Side-chain swaps in a minibinder against a Micromonospora DUF4926 domain-containing protein

Target sequence, possibly one domain of the Micromonospora DUF4926 domain-containing protein: MALGLHDVVEIKEALPEENLPAGAVGTIVHVYHRHDSAYEVEFADENGRTVSSVALTADRLSEIPPRTS

Starting minibinder, 91 residues: SPYEEVVRRAERSSKRALEVLELQLKSNPDVEDILEEHIEVAKPRIARFKKEIEELARDKGEPVPEEYIKKLDEVLENHIKLAKELAKKYQ

The two are predicted to dock like this:
Amino acid sequence: MALGLHDVVEIKEALPEENLPAGAVGTIVHVYHRHDSAYEVEFADENGRTVSSVALTADRLSEIPPRTS
Amino acid sequence: SPYEEVVRRAERSSKRALEVLELQLKSNPDVEDILEEHIEVAKPRIARFKKEIEELARDKGEPVPEEYIKKLDEVLENHIKLAKELAKKYQ
């Protein structure tokens, strides 16, 4: 499994029906482990409000490397 | 209205999740397990949209508009209905 819960990801292509441009950044909030190529990703605005919460296959996502705290 | 926008986004997110559900059902025989997982994820998805309604009301200094909370409950109920219909198609 290349991606995991709480990973920060970006979408490779725009999702126009969600008003999300290519490169929009989100956080994995669920991993569909029966088919580990699918994830629920939450996108939020600058104030932390949910803009979208979408189910996406792994091929739509690029991992942003995590920072050590 | 900004509340209607939140409901519309929840509806679009529901539709996309149903598309992913159908893709998984086509490729995997564990229909009941896949269905149950998607229903379990849909509940917190709707809860996040309800939280957005509450935050918008707080920013405006208004009471939470229960009409839109009810609309989000309807989005969840309809999502579960459609997810079950898709699962029957692949049983």

The site was a face of target strands, met by two binder helices. The first helix ran past the target's Val51 to Ala55 and reached its Glu17. The second crossed the target's His30, Tyr32, Glu40 and Glu42 and extended to its Arg49. The structures and binding effects described here, however plausible, were computed rather than measured. Each mutant was made from, and compared with, the best binder so far, called the reference, which was initially the starting design.

Phenylalanine in place of Arg9, with arginine in place of Val20, came out behind in the prediction. In the first helix, Arg9 had hydrogen-bonded to the backbone of target Val51, and Val20 had rested against target Ala55. The mutant could not be placed reliably, so a lost bond or crowding by the new arginine remained conjecture.

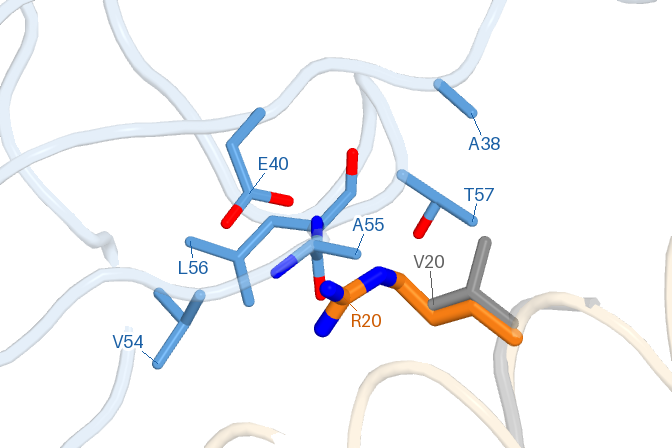
Arginine (orange) in place of Val20 (gray), laid onto the reference pose, with target Ala38, Val54 and Ala55 (blue). Only one of the repeated predictions is pictured each time, with dashes for its possible hydrogen bonds; a bond that most other predictions lack is treated as absent in the text.

Leucine in place of Glu37 and tyrosine in place of Arg48 were together predicted to be harmful. In the second helix, Glu37 had hydrogen-bonded to the target's His30 and His33 backbone, while Arg48 had lain against target Glu42 and bonded to Ser53. No dependable complex emerged to show which swap mattered.

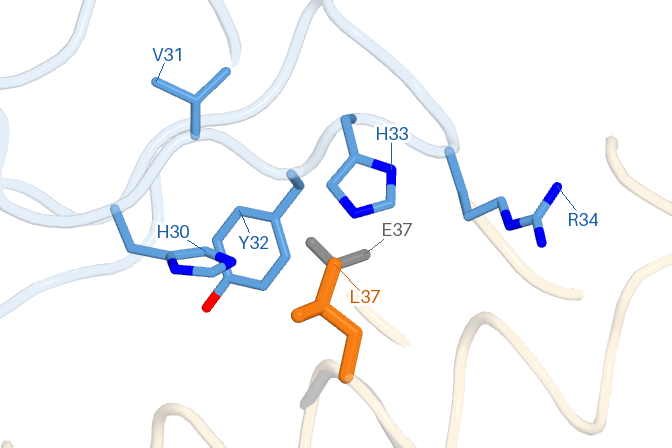
Leucine in place of Glu37, laid onto the reference pose beside target His30, Tyr32 and His33.

With leucine in place of Val41 and phenylalanine in place of Glu52, the binder was less likely to bind, by the model. Val41 had nestled among target His30, Tyr32 and Glu40, whereas Glu52 had only grazed target Thr50 and Val51. Leucine may have been too large for that niche, but the mutant's position was uncertain.

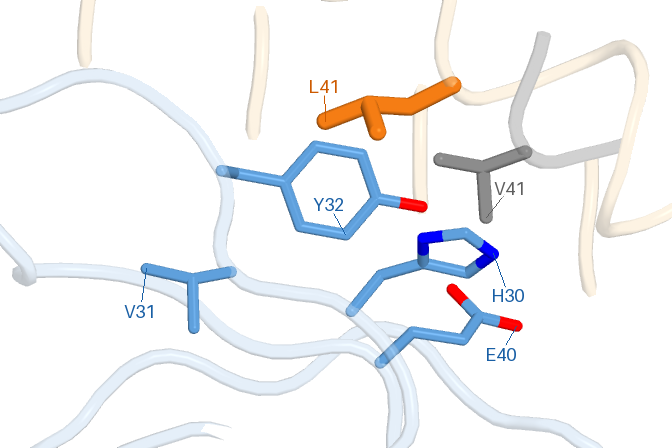
Leucine in place of Val41, among target His30, Tyr32 and Glu40.

A mutant with isoleucine in place of Val20 and tyrosine in place of Asp59 was predicted to bind more weakly. It added bulk beside target Ala55 and removed the charge that had formed a salt bridge with target Arg49. Either could have been costly, and the model offered no trustworthy arrangement to inspect.

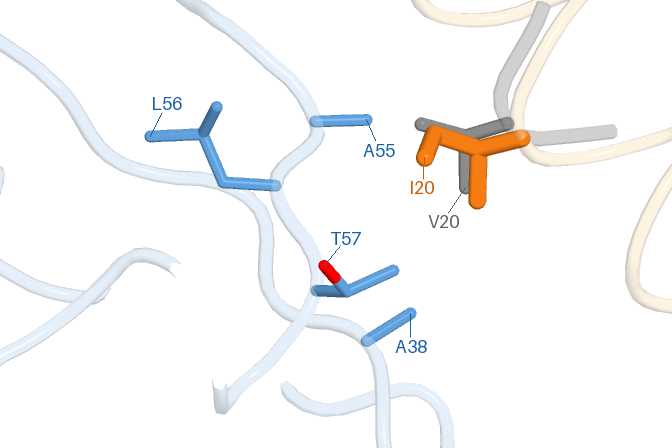
Isoleucine in place of Val20, near target Ala38, Ala55 and Thr57.

Aspartate in place of Glu37, with threonine in place of Arg48, was predicted to be harmless, though no better, and was not kept. The shorter acid preserved the hydrogen bonds to the target's His30 and His33 backbone. Threonine touched target Thr50 instead of Glu42 and Ser53, suggesting that arginine's reach was dispensable here.

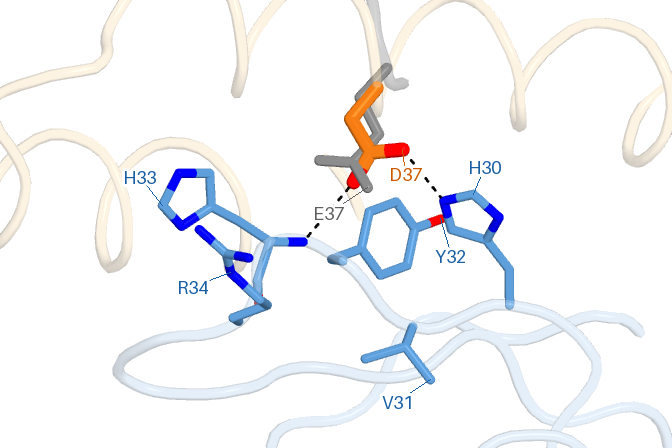
Aspartate in place of Glu37, beside target His30, Tyr32 and His33.

Isoleucine in place of Ala17 and histidine in place of Asn28 put the binder behind in the prediction. Ala17 had just brushed target Ala55, and Asn28, in the loop between the helices, had no consistent partner. Isoleucine might have crowded the interface, but without a reliable complex the contacts explained little.

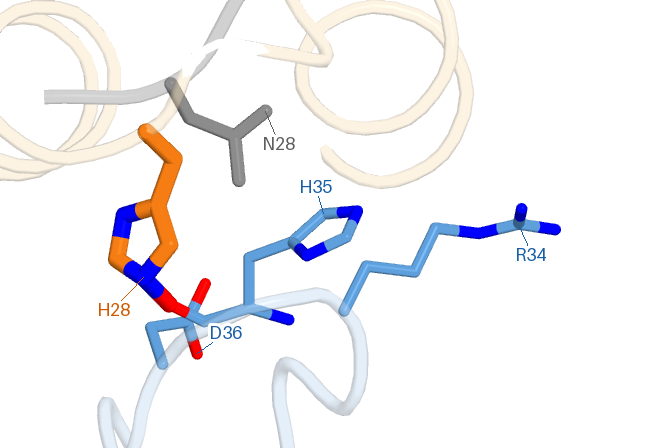
Histidine in place of Asn28, near target Arg34, His35 and Asp36.

Lysine in place of both Arg9 and Arg48 came out level in the prediction, leaving the reference unchanged. Lys9 kept the hydrogen bond to the backbone of target Val51, and Lys48 formed a salt bridge with target Glu42. One long, positive side chain could apparently stand in for another at both positions.

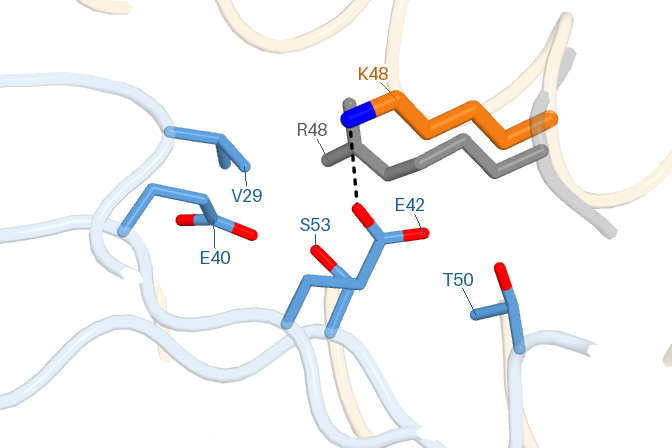
Lysine in place of Arg48, with target Glu42, Thr50 and Ser53.

Methionine in place of Glu37, paired with serine in place of His38, was predicted to be harmful. Both original residues had leaned on target Tyr32, and Glu37 had also bonded to target His30. Serine would cover less of the tyrosine ring, a possible cause, although the mutant's placement was too doubtful to confirm it.

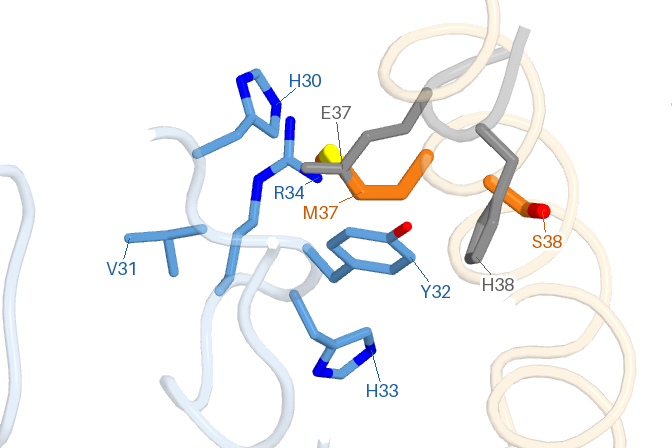
Methionine in place of Glu37 and serine in place of His38, near target His30 and Tyr32.

Phenylalanine in place of Glu37 and methionine in place of His38 also made binding less likely, by the model. Again no credible complex formed. Greasier side chains apparently could not replace the original pair around target His30 and Tyr32. This mutant and the previous one both lacked His38, but neither isolated its contribution.

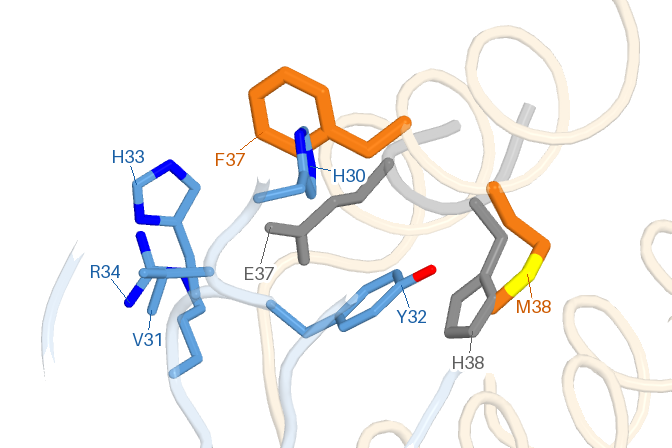
Phenylalanine in place of Glu37 and methionine in place of His38, near target His30 and Tyr32.

Valine in place of Ala17, with methionine in place of Arg48, was predicted to weaken binding. Methionine lacked the polar tip that had bonded to target Ser53, but threonine had lost that bond harmlessly. Suspicion therefore fell partly on another branched residue at position 17, near target Ala55, though the new contacts were unresolved.

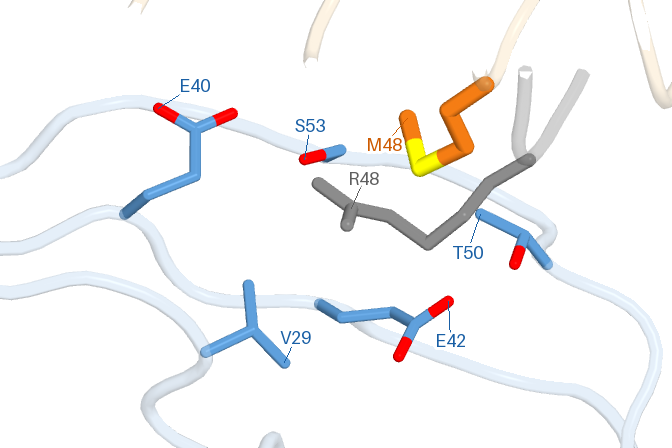
Methionine in place of Arg48, with target Val29, Glu42 and Ser53.

The mutant carrying valine in place of Arg16 and tyrosine in place of Asp59 came out behind in the prediction. The swaps removed the binder's side of salt bridges to target Glu17 and Arg49. Losing a charged anchor on each helix may explain why the model found no convincing fit.

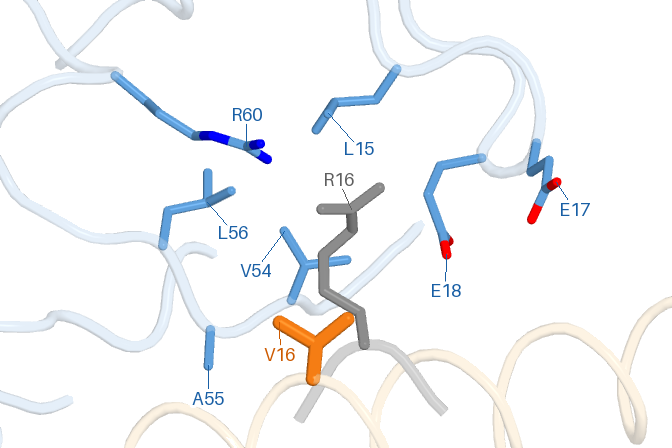
Valine in place of Arg16, near target Glu17, Glu18, Val54 and Arg60.

Serine in place of Arg12, with aspartate in place of Glu55, came out far ahead in the prediction and became the reference. Arg12 had lain against target Glu17 and bonded to its backbone, whereas Ser12 hydrogen-bonded to both Glu17 and Glu18. Asp55 touched target Arg49 as glutamate had. Elsewhere, binder Asn28 and Ile34 gained contact with target Arg34, while binder Arg16 lost its bridge to target Glu17 and paired with Glu18. The small hydroxyl side chain may have let the binder seat better, but neither swap was tested alone.

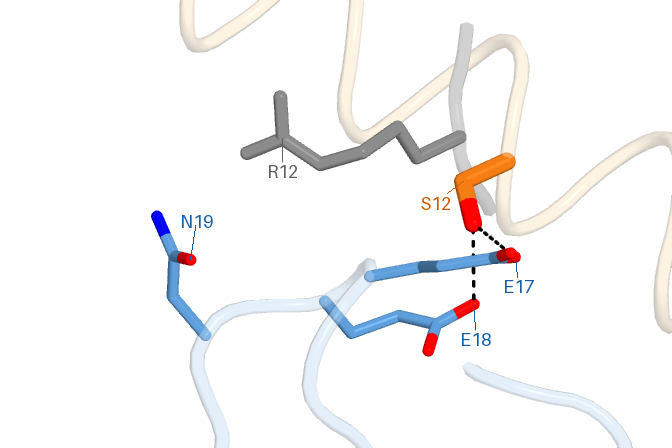
Serine in place of Arg12, beside target Glu17, Glu18 and Asn19.

Glycine in place of Ser12 and alanine in place of Arg16 were predicted to be harmful against this new reference. Gly12 scarcely reached target Glu17 and Glu18, and Ala16 gave up the salt bridge to Glu18 and most contact with target Val54. Binder Ser13 picked up hydrogen bonds to target Glu18, apparently too little compensation. Glycine may also have loosened the helix.

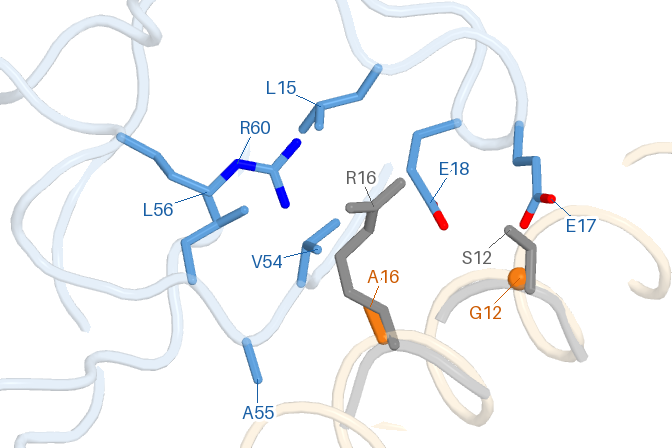
Glycine in place of Ser12 and alanine in place of Arg16, with target Glu17, Glu18 and Val54.

With lysine in place of Arg9 and histidine in place of Gln24, the binder was predicted to bind more tightly, and both swaps were carried forward. Lys9 kept arginine's contacts. Gln24 had touched only target Arg34, but the His24 ring also lay against Tyr32 and Asp36 and hydrogen-bonded to the Asp36 backbone. Binder Glu37 gained a salt bridge with target Arg34, although Ser12 lost its bond to target Glu17. The richer contacts at position 24 offered a plausible explanation, but the gain belonged to the pair.

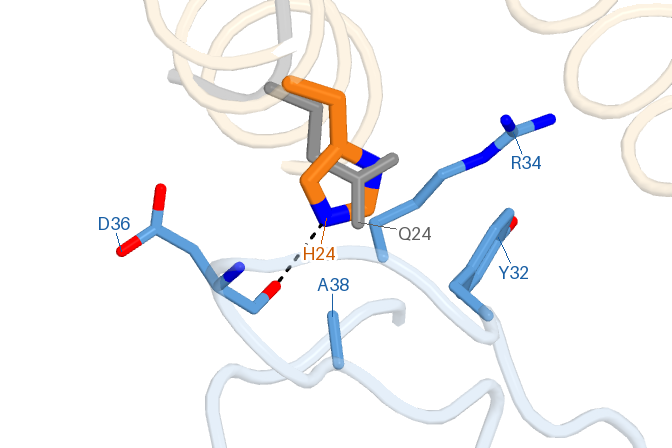
Histidine in place of Gln24, among target Tyr32, Arg34 and Asp36.

Isoleucine in place of Glu37 and methionine in place of Glu52 left the prediction about unchanged and were not adopted. Ile37 still touched target Tyr32 but lost the polar links to His30 and Arg34, while Met52 added target Thr50 to the existing contact with Val51. Either those links were dispensable in this reference or methionine offset their loss.

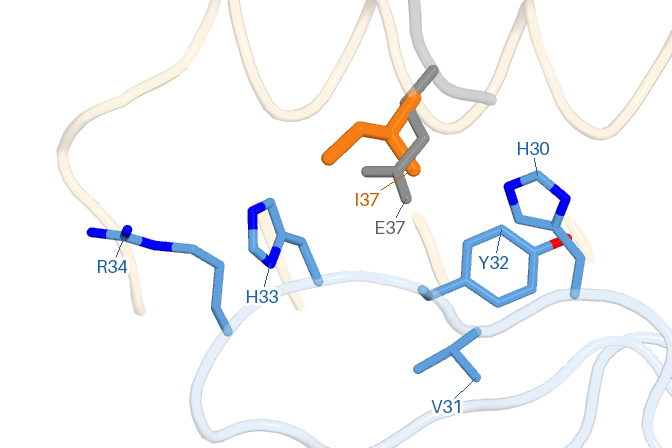
Isoleucine in place of Glu37, beside target His30, Tyr32 and Arg34.

Lysine in place of Arg8, with proline in place of Asp30, was predicted to be harmless, and the reference stood. Lys8 dropped a hydrogen bond to the backbone of target Glu17, while binder Ser12 regained one to that residue. In the loop, Pro30 lost only a glancing contact with target Arg34. Both positions seemed peripheral.

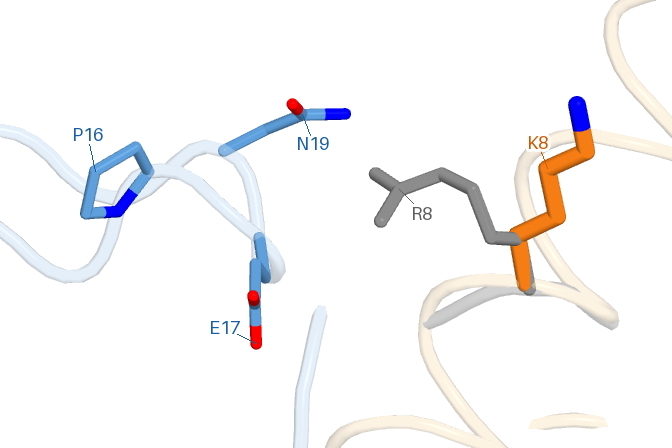
Lysine in place of Arg8, near target Pro16, Glu17 and Asn19.

Aspartate in place of Asn28 and arginine in place of Glu52 made the binder more likely to bind, by the model, and this mutant became the reference. Asn28 had touched target Arg34 and bonded to the His35 backbone, whereas Asp28 formed a salt bridge with Arg34. Arg52 stayed against target Val51 and, with the charge reversed, bridged to Asp45. Binder Lys9 and Arg48 lost their hydrogen bonds to target Val51 and Ser53, respectively. The new charge pairs probably outweighed those losses, though their separate shares were unknown.

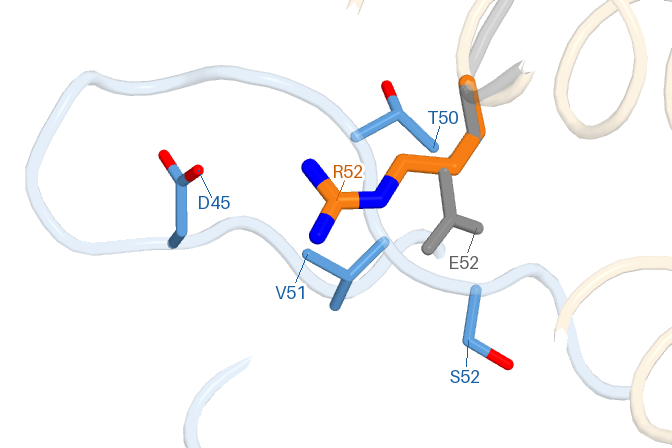
Arginine in place of Glu52, with target Asp45, Thr50 and Val51.

That mutant was the best overall and came out far ahead of the start in the prediction, with a confidently modelled interface. It differed from the start at Lys9, Ser12, His24, Asp28, Arg52 and Asp55.

Final sequence: SPYEEVVRKAESSSKRALEVLELHLKSDPDVEDILEEHIEVAKPRIARFKKRIEDLARDKGEPVPEEYIKKLDEVLENHIKLAKELAKKYQ

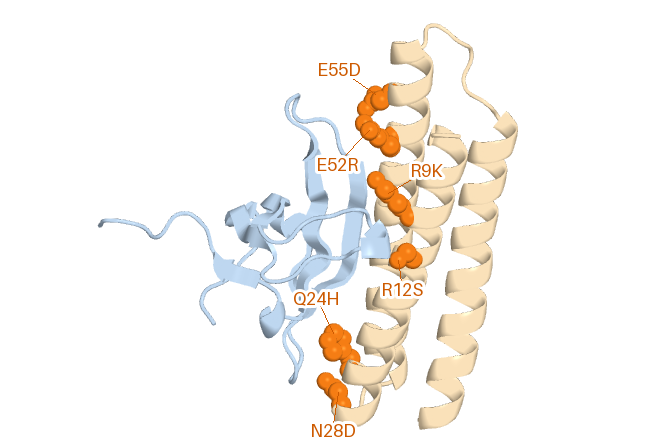
The whole final complex, with the target pale blue, the binder pale orange and the side chains that differ from the start as orange spheres.

The predictions favored a binder with compact side chains against the target's strands and matching polar groups around them. On the first helix, that meant a small hydrogen-bonding residue at 12 and a positive one at 16, facing target Glu17 and Glu18, and histidine at 24 against target Tyr32, Arg34 and Asp36. Either lysine or arginine served at 9. On the second helix, His38 and Val41 covered target Tyr32, while Arg45, never varied, paired with target Glu40. The favored charges were acids at 28 and 59 for target Arg34 and Arg49, a short acid at 55 beside Arg49, and arginine at 52 for target Asp45. Binder position 37 accepted either acid, and isoleucine in one pairing, while 48 accepted arginine, lysine or threonine.

The predictions disfavored mutants that enlarged the binder's Ala17, Val20 or Val41, replaced its His38, removed the charge of its Arg16 or Asp59, or put tyrosine or methionine at 48. Leucine, methionine and phenylalanine at 37 also appeared only in mutants that fell behind. Because every mutant carried two swaps, each preference for a single position remained an inference.